# Designing a minibinder against an XRE family regulator

The target was an XRE family transcriptional regulator from Pseudomonadota.

Target sequence: MSPVSELQQCPQGNPSARSLLAKNLIRLRKGKKWSQEDLALECGLHRTFVAHVERQARNISIDNIERLATAFGVPVHVLLTPQGNRTVTS

Starting binder sequence: SNAAYFRIARELFKLLKKYIPEITEKHFKAAWADMKSYLAFVKKGLGEEPDASDFAMAMLSFFAQNGIGDEDVLLSDEIFEEMKKRAEELMAQQ

Structure prediction before any mutation:
Amino acid sequence: MSPVSELQQCPQGNPSARSLLAKNLIRLRKGKKWSQEDLALECGLHRTFVAHVERQARNISIDNIERLATAFGVPVHVLLTPQGNRTVTS
Amino acid sequence: SNAAYFRIARELFKLLKKYIPEITEKHFKAAWADMKSYLAFVKKGLGEEPDASDFAMAMLSFFAQNGIGDEDVLLSDEIFEEMKKRAEELMAQQ
């Protein structure tokens, strides 16, 4: 019995930081048409580490999140900002 | 040690072969070389000791990156957790 407001309310709960990071890395990387290896080379990281983070299966330091943001030319907070789930006020 | 890491890699390859029977000893040799590169990155680049997830991820990532085997299998959370668990068992044996 849900009204049209479902379009204004994304799926429940706050996504985890690992999930937000993983989804943004995949989105931005694919937007640049980069493989995981391309991103890793740009950041000075290992491609397996990038794959690991995208699988949400590894901790990552703030400094390494900053390296990733720098590679995409975006502020760090962009890597942790939900995309496509916000329907109401943005 | 390198010998202990090699044994973990060998056992994870055997486990993965149950799901992707077409992988070969030539693939293992290449996967092992790649795993050593990743484990060195974990130790020197991150300043950490490799854990079971690092071994599981390195093995699966090698095959996924090279397009060897079914990607749905390689990206499966169930198979990752099974391989991580096997690596944990082997590391506990030292």

Every structure and every effect on binding described here was computed, and none was measured.

## Binder helix 2 and the surface it faces

In round 1, the binder replacement Val42Ala ranked far worse than the starting sequence. Val42, in helix 2, had only grazed target Arg58, yet with alanine no reliable binding arrangement emerged. So faint a contact does not explain the loss; valine may instead have supported the binder's own packing.

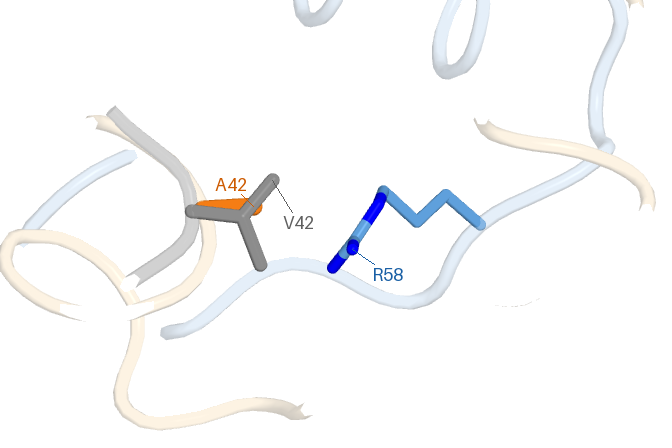
Val42Ala near target Arg58, with the old side chain in gray, the new one in orange and the target in blue. In every panel, a dashed line is a polar contact in that particular model; some don't hold up in repeat predictions, and the text doesn't count them.

Round 2 tried Leu46Ala in the same helix, which was computed to be strongly unfavorable. Leucine had rested against target Phe49, whereas alanine only brushed that ring and target Asn64. A methyl group was probably too short to cover this hydrophobic surface.

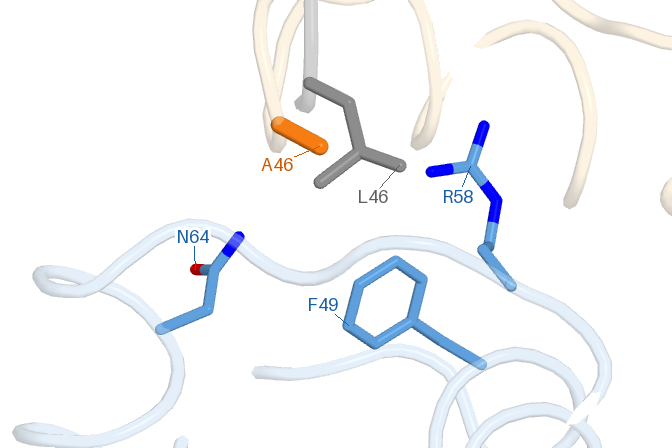
Leu46Ala with target Phe49, Arg58 and Asn64.

With Gly45Gln in round 3, predicted affinity increased. Glycine had made no lasting contact from helix 2, while glutamine formed a hydrogen bond to the backbone of target Gly44. That bond likely helped, as may glutamine's greater preference for helices. This variant became the parent sequence, the basis for further replacements and comparisons.

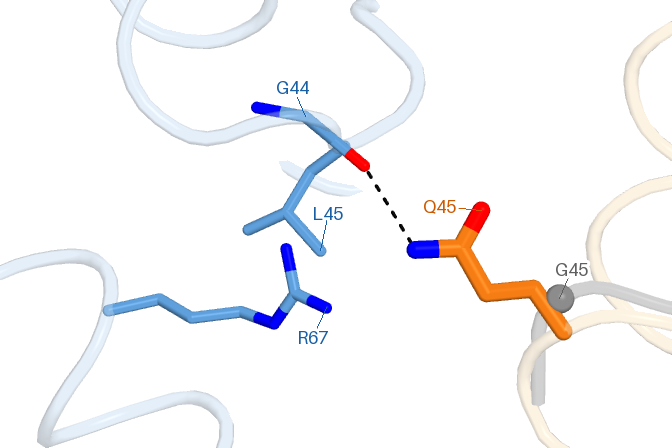
Gly45Gln beside target Gly44, Leu45 and Arg67.

## Binder helix 3 near target Thr48 and Glu37

Ala58Ile, in round 4, gave a much poorer predicted binder. Alanine had scarcely reached target Thr48; isoleucine pressed against it, and binder Gln65 switched its hydrogen bond from target Glu37 to Arg47. The branched side chain may have crowded a close approach and shifted the helix. Added contact need not be favorable.

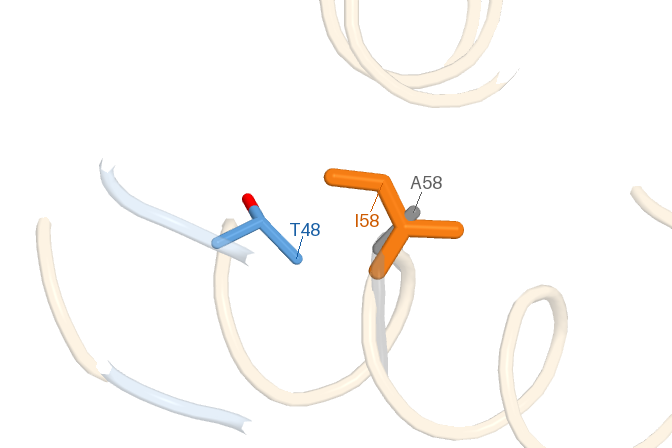
Ala58Ile next to target Thr48.

In round 5, Gln65Glu came out behind in the prediction. Both side chains lay against target Arg47, but glutamine had also hydrogen-bonded to target Glu37. Glutamate put a negative charge beside that acidic residue, making repulsion the likely cause.

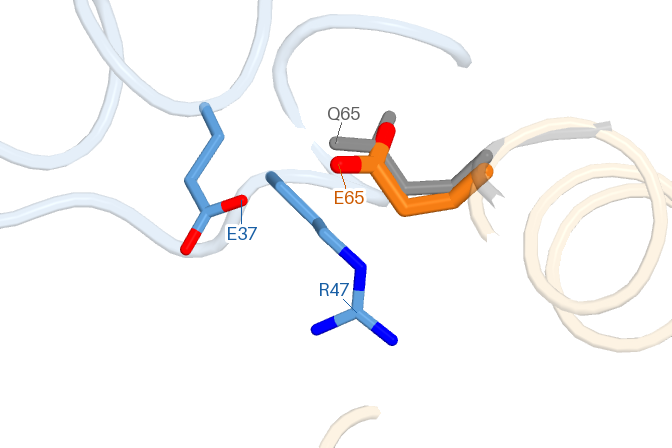
Gln65Glu with target Glu37 and Arg47.

## Around target His46, Arg47 and Arg55

Round 6 combined Ser37His in helix 2 with Ser76Gly in a loop, and ranked far worse. Binder position 37 kept a hydrogen bond to target His46, and position 76 kept its backbone bond to target Arg55. Binder Asp54 even gained packing against target Arg58, and binder Leu74 a backbone bond to target Arg55. These contacts leave the decline unexplained, and neither replacement was tested alone.

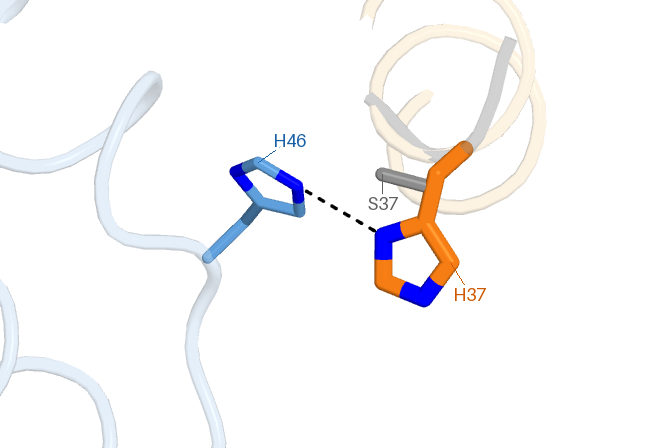
Ser37His beside target His46.

Phe41Leu in round 7 sharply decreased predicted affinity. From helix 2, phenylalanine had nestled against target Leu45, His46 and Phe49; the leucine variant could not be placed on the target with confidence. Hydrophobicity alone seemed insufficient here, and the ring's size and flat shape probably mattered.

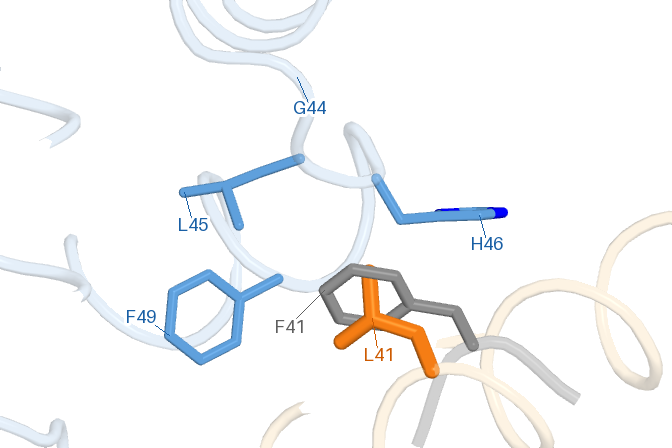
Phe41Leu among target Gly44, Leu45, His46 and Phe49.

Round 8 paired Phe41Gly with Gln65Glu and came out far behind, with no dependable model of the complex. It removed the ring that had met target Leu45, His46 and Phe49, along with the amide that had bonded to target Glu37. Earlier rounds suggested that both changes could hurt, but their shares could not be separated.

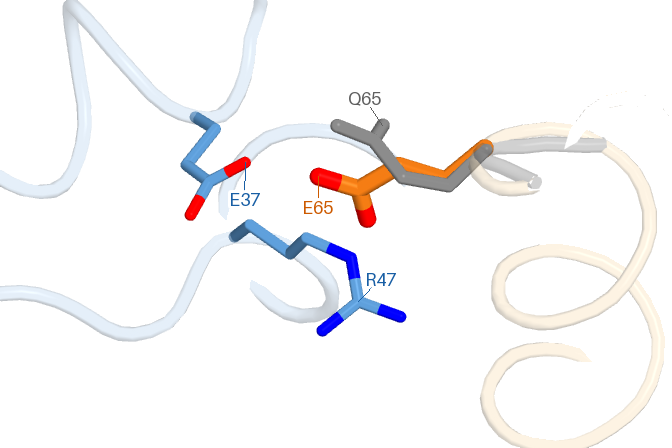
Gln65Glu near target Glu37 and Arg47, with the variant overlaid on the parent's pose.

In round 9, Asp77Asn in helix 5 left predicted affinity essentially unchanged. Asp77 had formed a salt bridge with target Arg55 in the starting model, but in the parent sequence it only skimmed that residue, as did asparagine. Binder Leu74 gained a backbone hydrogen bond to the same arginine. The charge appeared dispensable, and the parent sequence was retained.

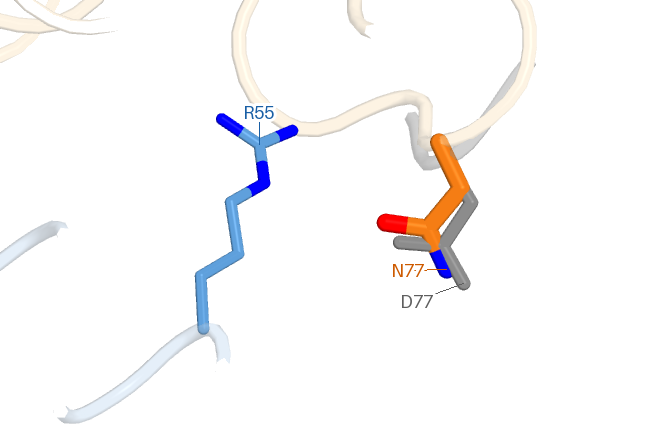
Asp77Asn near target Arg55.

Round 10 introduced Lys43Glu and Gln65Asn, which together ranked better. Binder position 43, in helix 2, had no persistent target contact before or after. In helix 3, the shorter Asn65 stayed against target Arg47 but lacked the hydrogen bond to target Glu37, so that bond was evidently not essential. The contacts did not account for the gain, and neither replacement could be credited alone. Both entered the parent sequence.

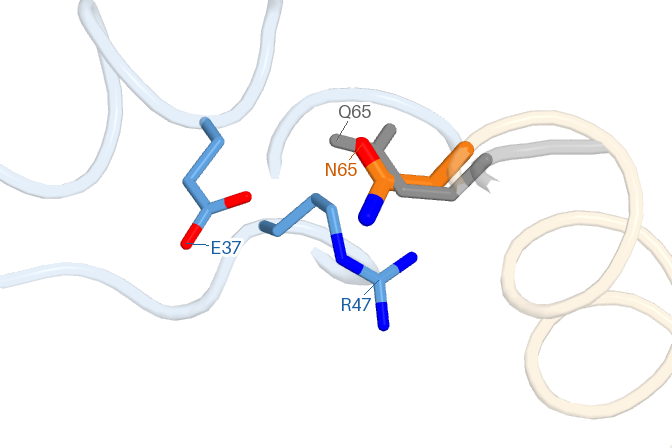
Gln65Asn with target Glu37 and Arg47.

## The binder's aromatic side chains

Phe80Trp, in round 11, ranked about level with the parent sequence and was not kept. Either ring reached from helix 5 to lie against target Arg55 and Ala57. The site apparently had room for a larger aromatic group without rewarding it.

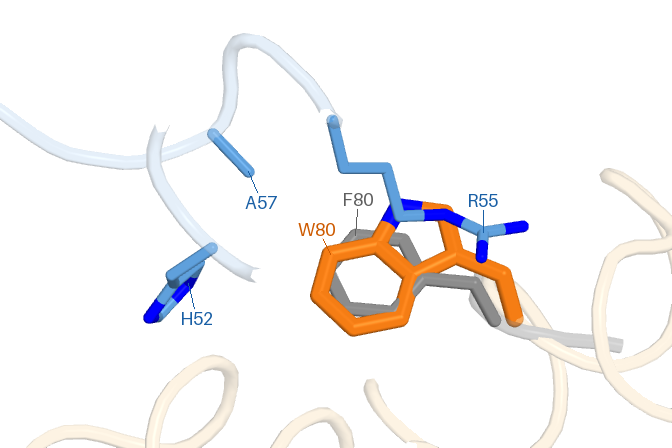
Phe80Trp with target His52, Arg55 and Ala57.

In round 12, Phe41Trp with Leu75Glu was computed to be highly unfavorable. Tryptophan still met target Leu45, His46 and Phe49, but position 75, in helix 4, lost its backbone hydrogen bond to target Arg55. Also gone were the backbone bond between binder Tyr38 and target His46, the bond from binder Gln45 to target Gly44, and the packing of binder Met57 against target Thr48. The larger ring may have displaced helix 2, although the glutamate could also have been responsible.

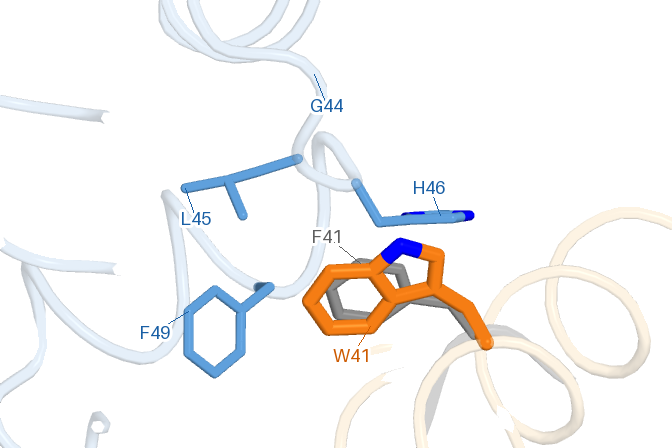
Phe41Trp among target Gly44, Leu45, His46 and Phe49.

Round 13 tested Phe80Gln, and predicted affinity decreased. A hydrogen bond to target Arg55 took the place of ring packing against target Arg55 and Ala57, while binder Asp54 lost its hydrogen bond to target His52. Since tryptophan had been tolerated, a broad aromatic face probably suited this spot better than a polar amide.

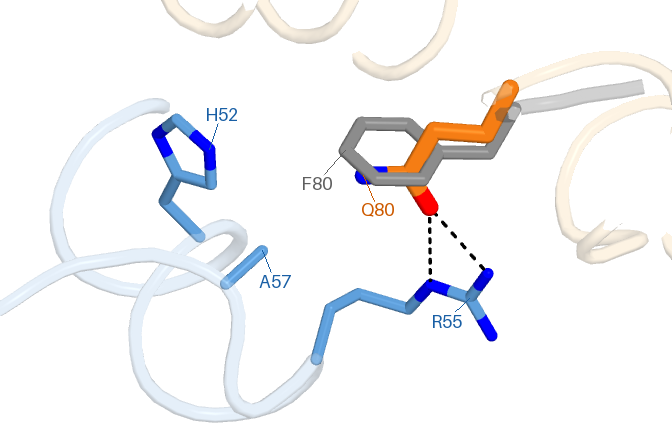
Phe80Gln with target His52, Arg55 and Ala57.

Tyr38His in round 14 produced a far poorer predicted binder. Histidine preserved this helix 2 position's backbone bond to target His46 and its packing against target His46, Thr48 and Phe49. However, target His52 lost its hydrogen bonds to both this position and binder Asp54. The shorter ring probably could not reach as tyrosine's hydroxyl had, disrupting a small polar network.

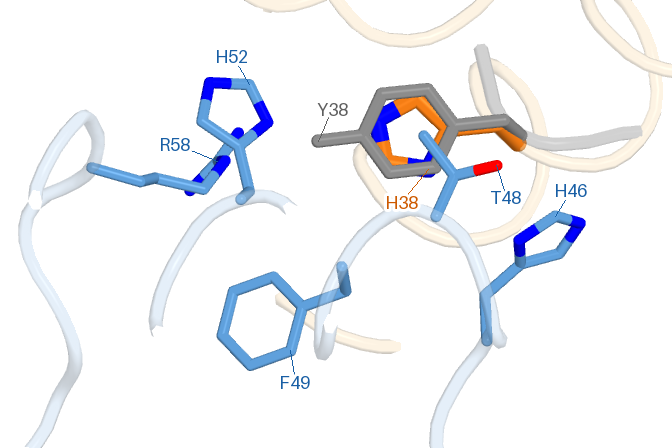
Tyr38His with target His46, Thr48, Phe49, His52 and Arg58.

## The binder residues surrounding target Arg55

In round 15, Met57Glu in helix 3 came out ahead in the prediction. Glutamate kept methionine's packing against target Thr48, Ala51, His52 and Arg55, and added a salt bridge to that arginine. The benefit plausibly came from pairing opposite charges while preserving the fit. Glu57 was carried into the parent sequence.

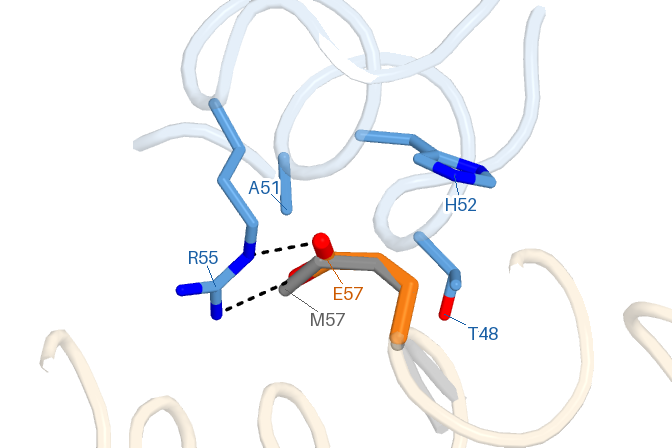
Met57Glu among target Thr48, Ala51, His52 and Arg55.

Round 16 applied Phe80Gln to this new parent sequence, and it again ranked worse. This time glutamine leaned on target Arg55, but it lacked phenylalanine's contact with target Ala57. The same outcome in two backgrounds strengthened the case for an aromatic ring.

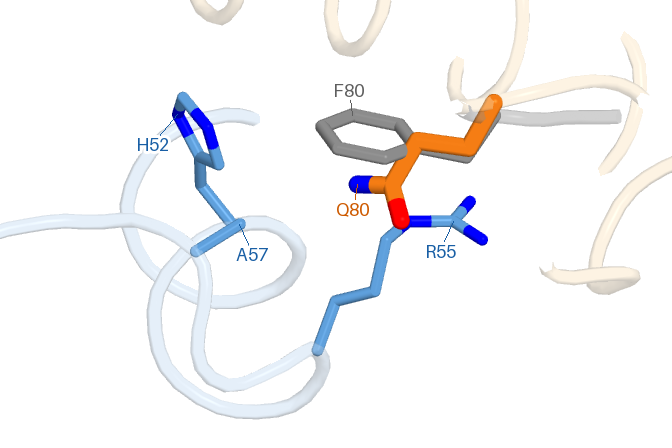
Phe80Gln beside target His52, Arg55 and Ala57.

Leu74Arg, in round 17, made little difference to the ranking and was not adopted. This helix 4 position lost its backbone hydrogen bond to target Arg55 and found no stable new partner. Binder Ser61 also lost a hydrogen bond to target Thr48, while binder Asp77 gained a salt bridge to target Arg55, perhaps offsetting the losses.

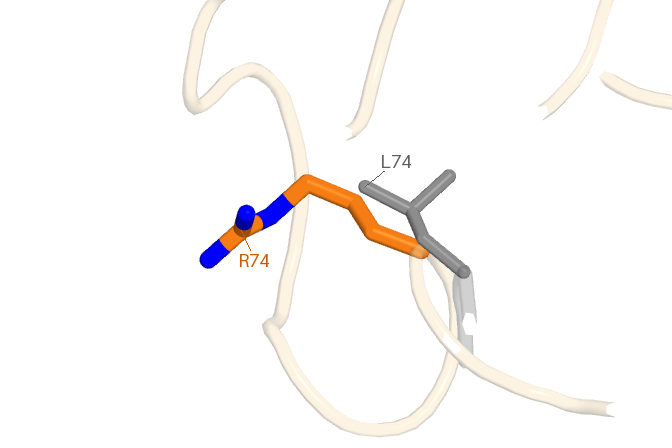
Leu74Arg, with no target residue close enough to be drawn.

## The interface as a whole

The best design overall came from round 15. It carried Lys43Glu, Gly45Gln, Met57Glu and Gln65Asn, ranked far better than the starting sequence, and had a confidently predicted interface.

Final binder sequence: SNAAYFRIARELFKLLKKYIPEITEKHFKAAWADMKSYLAFVEKQLGEEPDASDFAEAMLSFFANNGIGDEDVLLSDEIFEEMKKRAEELMAQQ

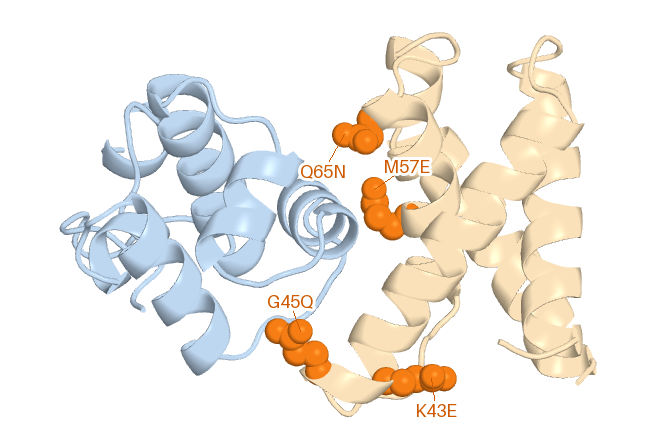
The final complex, with the target in pale blue, the binder in pale orange and side chains that differ from the start as orange spheres.

The predictions favored a closely fitted helix 2 over target Leu45, His46 and Phe49. On the binder, this meant phenylalanine at 41, leucine at 46, and tyrosine at 38 to combine packing with a hydrogen bond to target His52. Glutamine at 45 added a bond to the target backbone, and valine at 42 mattered despite minimal contact.

Around target Arg55, the predictions favored glutamate at binder position 57 and an aromatic ring at 80, while tolerating the replacements tried at 74 and 77. Acidic binder residues also paired with the target's other arginines, Asp34 with Arg47 and both Glu48 and Asp54 with Arg58, though these positions were never varied.

The computed results argued against shrinking binder residues 38, 41, 42 or 46, putting a bulky branched side chain at 58, or trading the ring at 80 for an amide. At binder position 65, near target Glu37, they favored a neutral amide over a negative charge.